# Residue replacements in a nanobody designed against a ParE-like toxin

The starting design is a 123-residue nanobody (VHH) modelled with all three complementarity-determining regions (CDRs) against a largely acidic surface of its target, a type II toxin-antitoxin system ParE-like toxin domain-containing protein from Bacillales.

Target sequence: MSKDLLPYQLSKRAGKRLKKIRNSDQPLYQKMNEVITSIRIDPDIGEAKKGDLKGYSCVDVHHRGTNYEICYTVEENEEGELVLVVLLGPRENFYPELKRYLGL

Starting design: EVQLVESGGGLVQPGRSLTLSCAASGFTVSNRVMGWYRQAPGKQRELVAAIRIRRTYYADSVKGRFTISRDNAKNSIYLQMNSLRPEDTALYYCAKLSSGGSRVFENAKADYWGQGTQVTVSS

Folding the sequences together gives this model.
Amino acid sequence: MSKDLLPYQLSKRAGKRLKKIRNSDQPLYQKMNEVITSIRIDPDIGEAKKGDLKGYSCVDVHHRGTNYEICYTVEENEEGELVLVVLLGPRENFYPELKRYLGL
Amino acid sequence: EVQLVESGGGLVQPGRSLTLSCAASGFTVSNRVMGWYRQAPGKQRELVAAIRIRRTYYADSVKGRFTISRDNAKNSIYLQMNSLRPEDTALYYCAKLSSGGSRVFENAKADYWGQGTQVTVSS
């Protein structure tokens, strides 16, 4: 069961944000990690994005009245599929920021 | 070199069961989207069952009768086919499906195919 998780990586920006969340909002940090684990179990749970963001998927995380997004993609290498968490944070201005981070 | 080798096909009577096997080499099945397709004479190849980590897909025509499974130690996938019907008669192919993003079963596309194993259901 535990070996039925895809490997994953965080982008540099996603990693930094998750560390800040850990220091300022432990319950949100835990919830974000639970969602990341859910993505690693089943990458199909995210909403597939269209247009410029085709190939990326997002999961909404609601916490204390604020909506957050976790955006990821699934890549494939010689060892199989890999979940790459590209960006996470509050939904406000999330998609413009995501496009700038991806150089779109 | 990628190879997918199917086995377990044959001639069976309606109502009987068969287990198809697919041994993969050149890649590991454990972290990949794998599936079974079938092609009946005069028809297009259709996805019958697929598996990704813990999520499975079944075509409506086989749901409840067929079960896909994966054995990572043997680098293999299986298709257990119960309550077989004449309309299940087809050449069955093991496939490694294209990966990426969510909803991979909705846009299923095979990257590699096996040579197929024939299943014939006839009285």

Numbering is sequential along each chain and follows no antibody scheme. In CDR1, N31 rests on target L6, while R32 reaches target E76 and the loop that follows it. In CDR2, R52 pairs with target D44 and E81, R55 pairs with target D42, and I53 and R54 lie against target I41. From CDR3, K96 pairs with target E76, and S99 and S102 hydrogen-bond to target E81 and S57, respectively.

All structures and binding changes described here are computed predictions, not measurements. Each trial modifies the parent sequence, meaning the best design up to that point.

## Trial 1: R32Q/I53F

Versus the parent sequence, the R32Q/I53F variant is predicted to be a far weaker binder. Binder R32 forms a salt bridge with target E76, hydrogen-bonds to the backbone of N77 and E78, and leans on G80. Binder I53 sits against target D4, L6 and I41. The variant has no reliable bound orientation, which could reflect the lost charge, the bulkier ring or both.

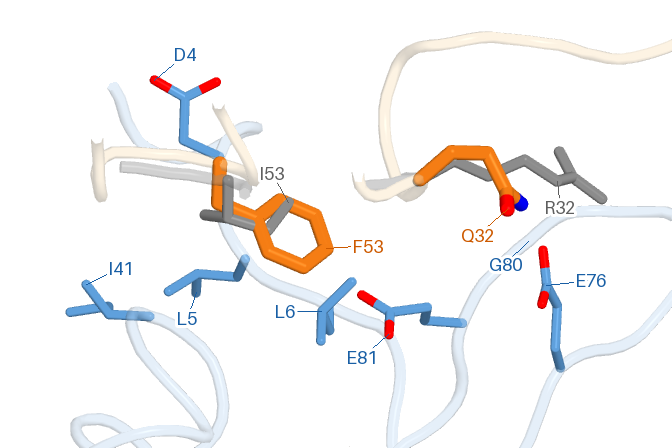
R32Q/I53F overlaid on the parent's pose near target D4, L6, I41 and E76, with old side chains gray, new ones orange and target residues blue. In every panel, a dashed line is a polar contact in that particular model; some don't hold up in repeat predictions, and the text doesn't count them.

## Trial 2: R32H/I53V

For binding to the target, R32H/I53V is computed to be unfavorable. Neither new side chain can be placed with confidence. Histidine is shorter than arginine and mostly neutral, so it may fail to pair with target E76, while valine offers less surface to target L6 and I41. The trial does not separate these effects.

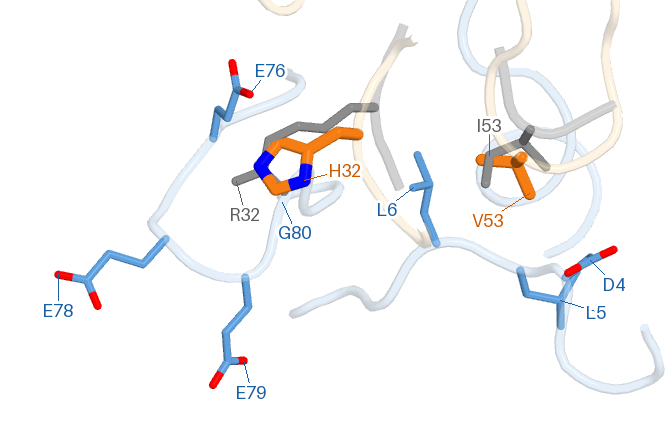
R32H/I53V beside target D4, L6, E76 and E78.

## Trial 3: S99E/F105V

Given S99E/F105V, the variant is expected to fall far short of the parent sequence in binding. In CDR3, S99 lies against target E76 and E81, hydrogen-bonding to the latter, whereas F105 only grazes target D44. No dependable complex emerges. Repulsion of the new glutamate by the target's glutamates is plausible, although F105V may contribute.

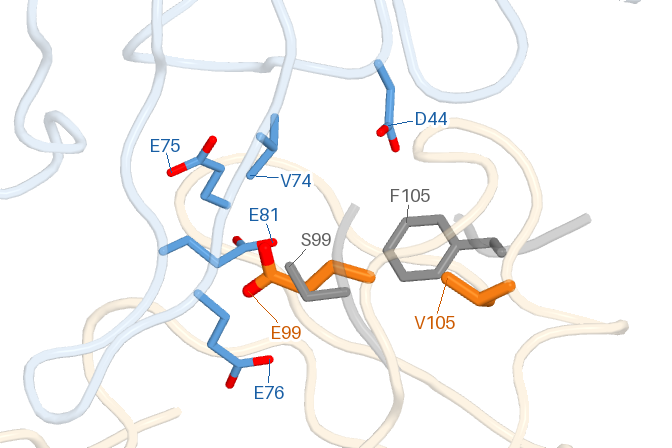
S99E/F105V overlaid on the parent's pose, with target D44, E76 and E81.

## Trial 4: N31H

Carrying N31H, the binder forms a modelled interaction with the target that is stronger than that of the parent sequence. Like asparagine, this CDR1 histidine rests on target L6 and shares a backbone-to-backbone hydrogen bond with target E81. The ring may cover the leucine better, but the unchanged contacts do not explain the gain. N31H is carried forward.

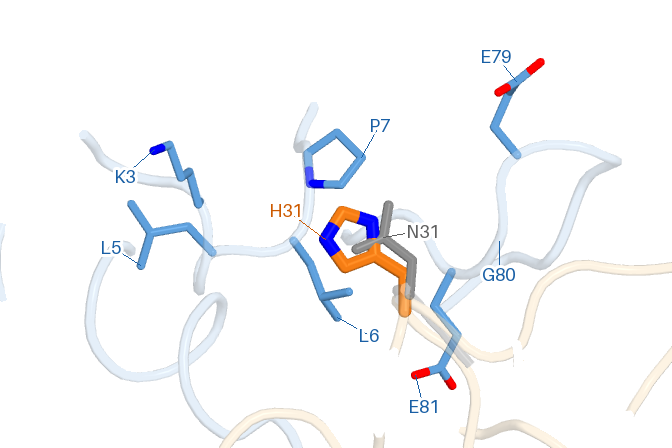
N31H among target L5, L6, P7, G80 and E81.

## Trial 5: R54E/R103L

R54E/R103L greatly weakens predicted affinity for the target. In the current parent, R54 forms a salt bridge with target D4 and touches I41, while R103 in CDR3 merely brushes target D44 and G46. The variant's placement is uncertain. Both replacements remove positive charge, and glutamate adds negative charge near D4, which probably suits this acidic surface poorly.

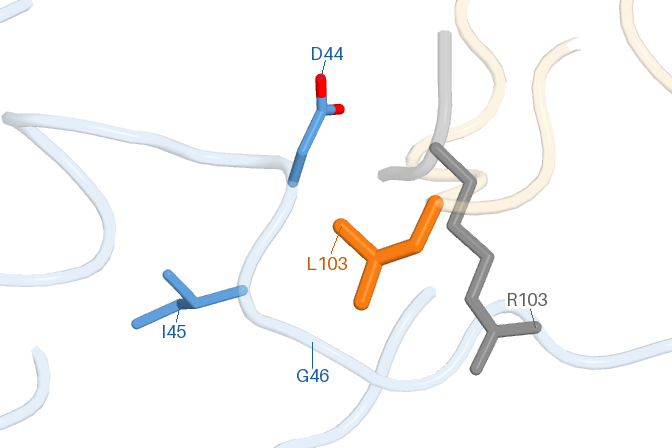
R103L beside target D44, I45 and G46.

## Trial 6: R32K

In the prediction, the R32K variant looks like a worse binder than the parent sequence. Lysine retains the contact with target G80 and the hydrogen bond to the E78 backbone, but loses the E76 salt bridge and the bond to N77. Binder I53 also parts from target I41. Charge alone appears insufficient, probably because arginine's broad guanidinium group can engage several acceptors at once.

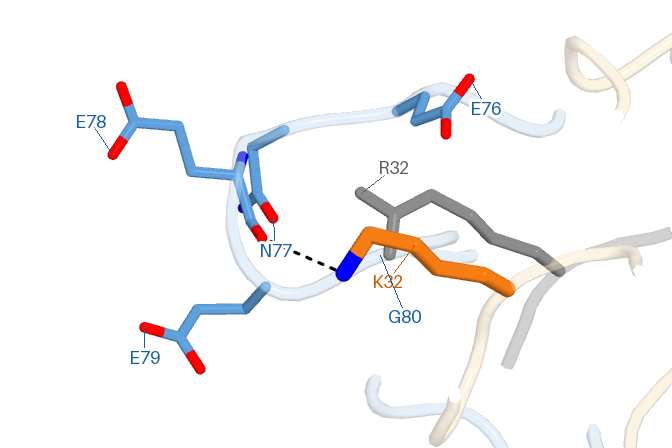
R32K beside target E76, N77, E78 and G80.

## Trial 7: R32H

Versus the parent sequence, the R32H variant is predicted to be much the weaker binder. Arginine's network with target E76, N77 and E78 gives way to a complex with no well-defined geometry. Histidine is tested alone here, so it is sufficient for the loss, presumably through its shorter reach and near-neutral charge.

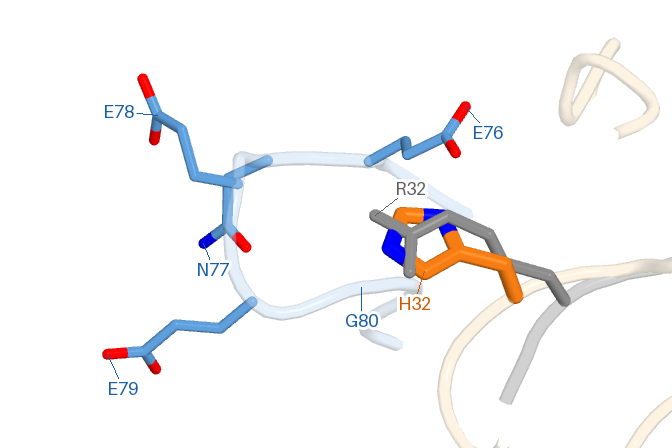
R32H with target residues E76 through G80.

## Trial 8: S102L

The computed effect of S102L on binding is unfavorable. In the parent, this CDR3 serine touches target D44 and hydrogen-bonds to S57 and to the backbone of G46 and A48. Leucine fits against target P43, D44, A48 and S57 but makes none of those bonds, and binder R55 loses its packing against D44. Added nonpolar contact seems a poor exchange for the polar network.

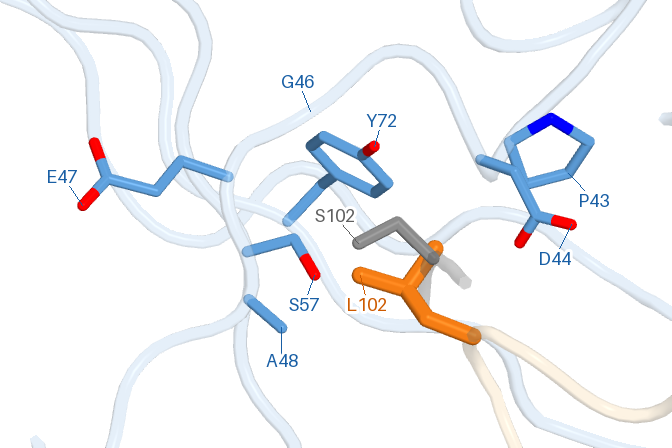
S102L among target P43, D44, G46, A48 and S57.

## Trial 9: R52L/R54Y

Given R52L/R54Y, the variant is expected to bind far less well than the parent sequence. Binder R52 lies on target P43 and forms salt bridges with D44 and E81, while binder R54 pairs with target D4. The variant docks differently: L52 meets target E75, and Y54 contacts target Q9 and L82, with hydrogen bonds to Q9 and, through its backbone, E75. Losing the CDR2 charges probably undermines the original orientation.

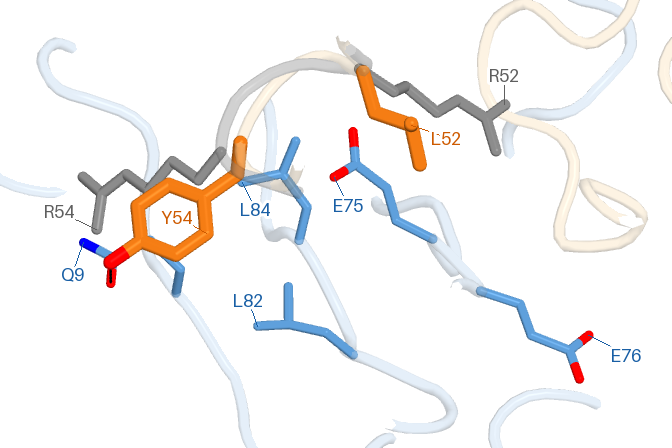
R52L/R54Y near target Q9, E75 and L82, with the parent overlaid on the variant's pose.

## Trial 10: R52E

Carrying R52E, the binder forms a far weaker modelled interaction than the parent sequence does. No trustworthy docking arrangement is found. The replacement puts a carboxylate where arginine linked target D44 and E81, likely turning attraction into repulsion.

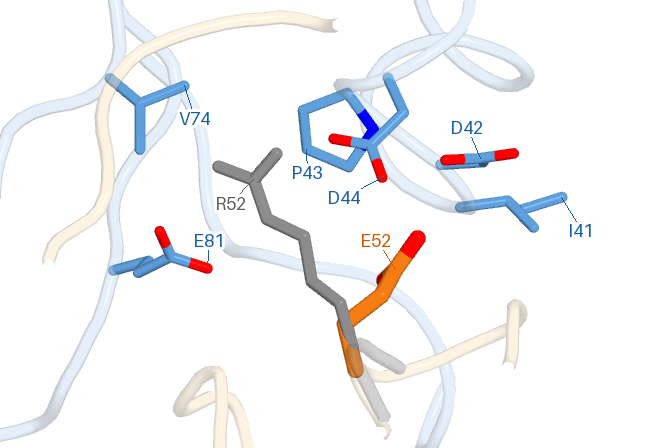
R52E overlaid on the parent's pose, with target P43, D44 and E81.

## Trial 11: V104Y

V104Y sharply lowers predicted affinity for the target. This CDR3 valine makes only marginal contact with target D44, and the tyrosine variant cannot be positioned reliably, so the contacts do not account for the loss. The large ring might crowd the interface or reshape CDR3.

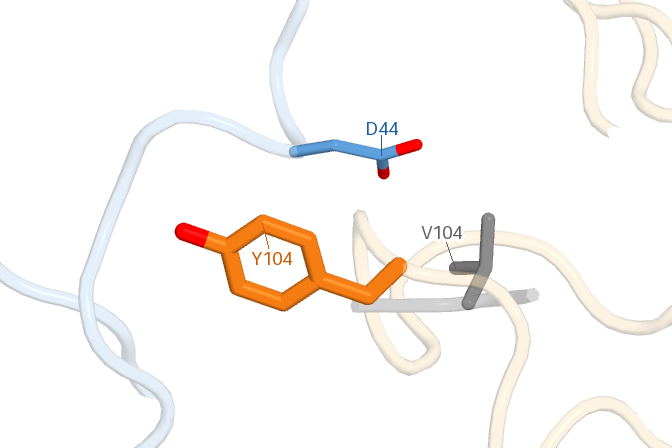
V104Y overlaid on the parent's pose beside target D44.

## Trial 12: R32Q/R103N

As modelled, the R32Q/R103N variant looks like a much worse binder than the parent sequence. Its binding mode is unresolved. Glutamine can donate hydrogen bonds but cannot reproduce the salt bridge from binder R32 to target E76. Binder R103 only skims target D44 and G46, making position 32 the likelier cause, though neither replacement is isolated.

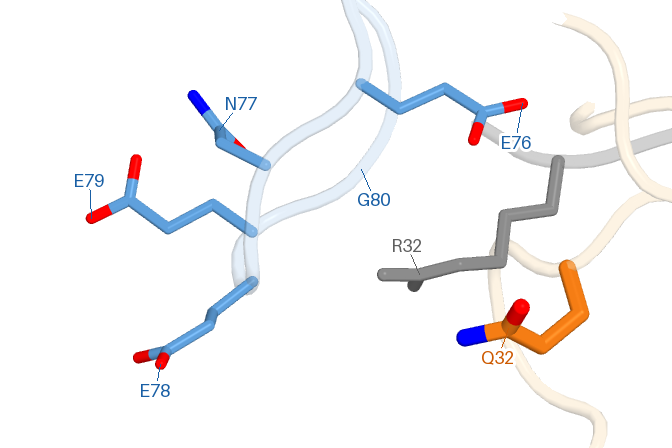
R32Q near target E76, N77, E78 and G80.

## Trial 13: R54N

Versus the parent sequence, the R54N variant is predicted to be the stronger binder. Asparagine gives up the salt bridge with target D4, stays against I41, and hydrogen-bonds to the backbone of both. Binder I53 loses contact with I41. A short amide matched to main-chain groups may be worth more here than a flexible charge pair. R54N joins N31H in the parent sequence.

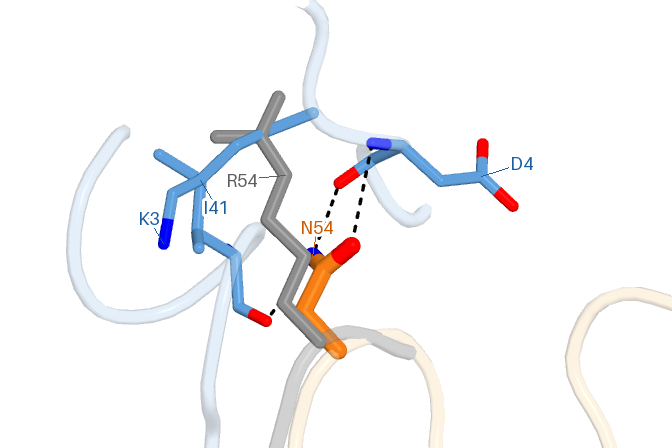
R54N beside target K3, D4 and I41.

## Trial 14: N54D/R103S

For binding to the target, N54D/R103S is computed to be strongly unfavorable. In the parent, N54 bonds to the backbone of target D4 and I41, and R103 now touches target A48 and uses its own backbone to hydrogen-bond to D44. The variant yields no convincing orientation. Aspartate lacks asparagine's side-chain donor and may be repelled by D4, but the loss of R103 could also matter.

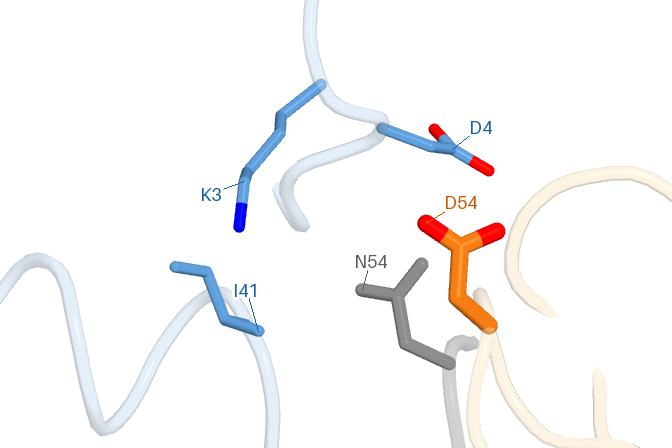
N54D with target K3, D4 and I41.

## Trial 15: I53V/R103K

Given I53V/R103K, the variant is expected to surpass the parent sequence in binding the target. V53 keeps isoleucine's contacts with target D4 and L6 and adds P43. K103 preserves the positive charge and the backbone hydrogen bond to target D44 but leaves A48. Binder N54 shifts its packing from target I41 to D4. The smaller valine may seat CDR2 better, though neither replacement can be credited alone. Both are carried forward.

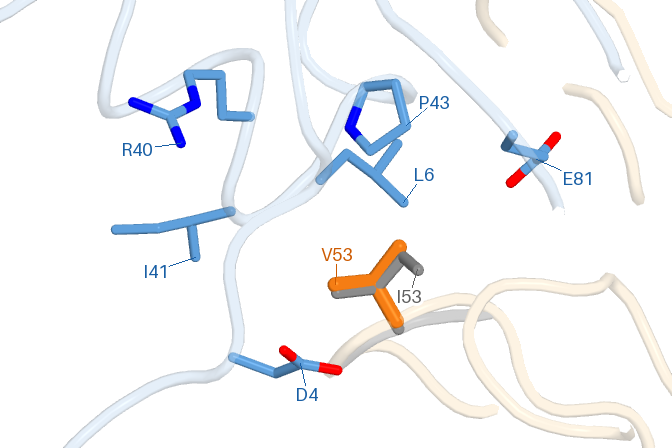
I53V among target D4, L6, I41 and P43.

## Trial 16: S30T

Carrying S30T, the binder forms a modelled interaction that roughly matches that of the parent sequence. Serine and threonine alike sit at the fringe of the CDR1 contact, scarcely reaching target E79 and G80, so the added methyl group probably has little to act on. The parent sequence keeps S30.

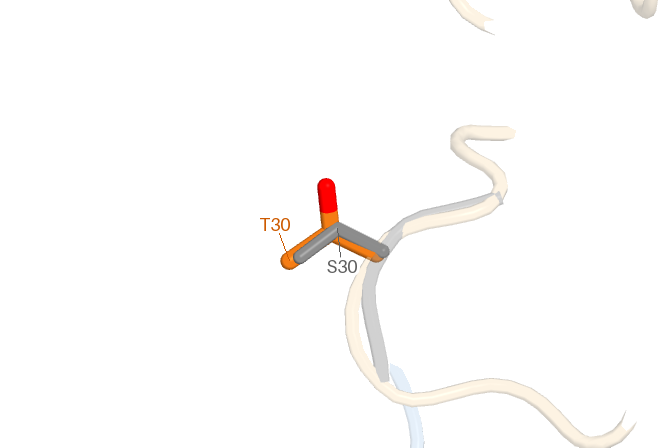
S30T, with no target residue close enough to be drawn.

## Trial 17: N54R

N54R weakens predicted affinity for the target. The restored arginine lies against target D4 and I41 and hydrogen-bonds to the backbone of M1, but it lacks asparagine's bonds to the D4 and I41 backbone and its contact with K3. This reversal agrees with trial 13 and suggests that those bonds underlie the preference for asparagine.

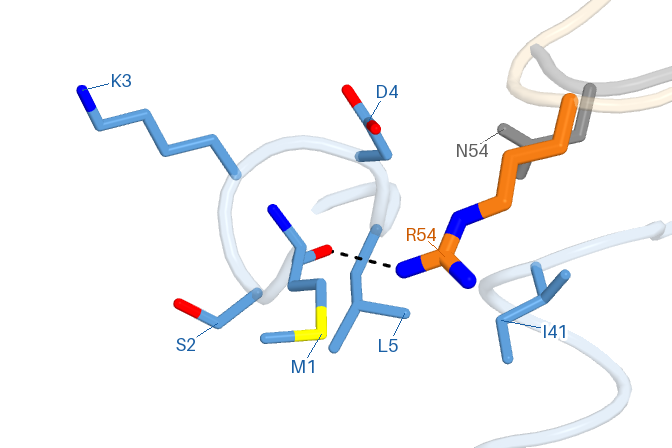
N54R near target M1, K3, D4 and I41.

## Trial 18: R32H/N54R

In the prediction, the R32H/N54R variant looks like a far worse binder than the parent sequence. It removes the side chains that grip target E76 through E78 and the backbone of D4 and I41, and no clear bound geometry remains. Each replacement is unfavorable alone, so both probably contribute.

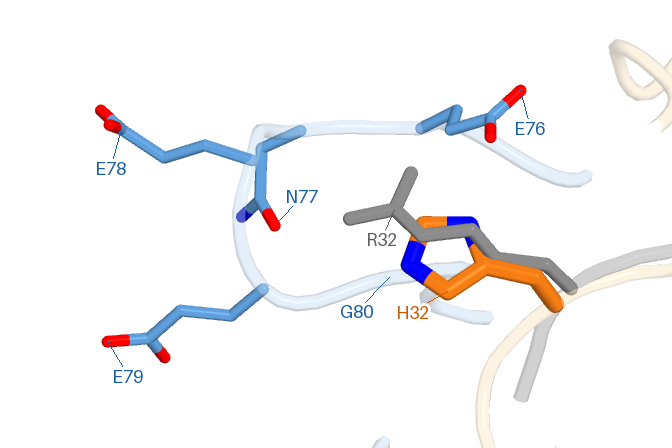
R32H beside target E76, N77, E78 and G80.

## Trial 19: R32G

Versus the parent sequence, the R32G variant is predicted to bind far more weakly. Glycine makes no persistent contact in place of arginine's network around target E76. Binder H31 loses the hydrogen bonds it makes in the parent to target D4 and the L5 backbone, and binder N54 loses its packing against D4. A new contact between H31 and target G80 and a salt bridge from binder R70 to D4 do not compensate. R32 may therefore also help position its neighbors.

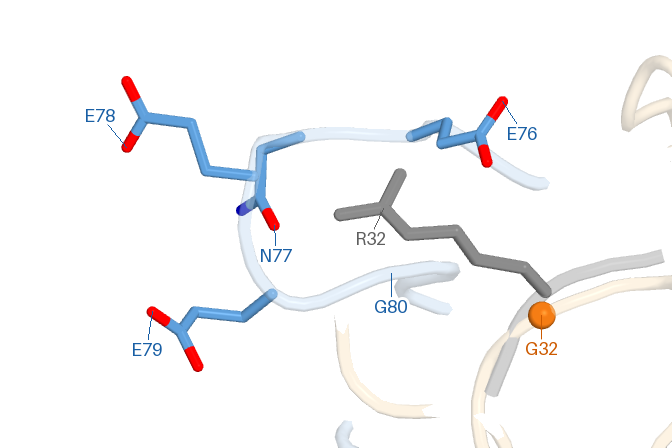
R32G with target residues E76 through G80.

## The final design and what the target favors

The best design carries N31H/I53V/R54N/R103K. It is predicted to bind far better than the starting design, and its interface is modelled with confidence.

Final sequence: EVQLVESGGGLVQPGRSLTLSCAASGFTVSHRVMGWYRQAPGKQRELVAAIRVNRTYYADSVKGRFTISRDNAKNSIYLQMNSLRPEDTALYYCAKLSSGGSKVFENAKADYWGQGTQVTVSS

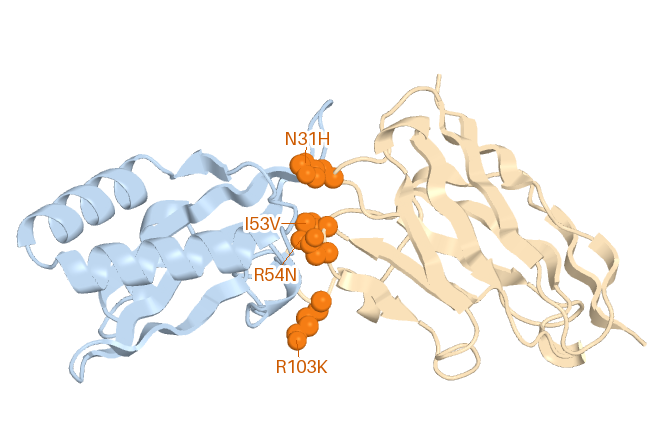
The whole final complex, with the target pale blue, the binder pale orange and the side chains that differ from the start as orange spheres.

The predictions favor a binder that meets the target's acidic side chains with positive charge and its exposed backbone with hydrogen bonds. Binder R32 engages target E76 and the adjoining loop, and lysine, histidine and glycine each fall short there. Binder R52 spans target D44 and E81 and does not tolerate charge reversal. Binder R55 and K96 add salt bridges, although neither is varied.

Elsewhere, compact polar side chains are preferred. Asparagine at binder position 54 bonds to the backbone of target D4 and I41 and outperforms arginine. Serine at 102 bonds to target G46, A48 and S57 and outperforms leucine. Histidine is favored at 31, where in the final design it rests on target L6 and bonds to D4, L5 and E81. Valine at 53 and lysine at 103 are supported only as a pair, and position 30 accepts serine or threonine.

The predictions argue against replacing R32, placing glutamate at 52, or adding bulk at 102 or 104. On the less certain evidence of paired replacements, they also discourage acidic side chains at 54 and 99 and the removal of positive charge at 103.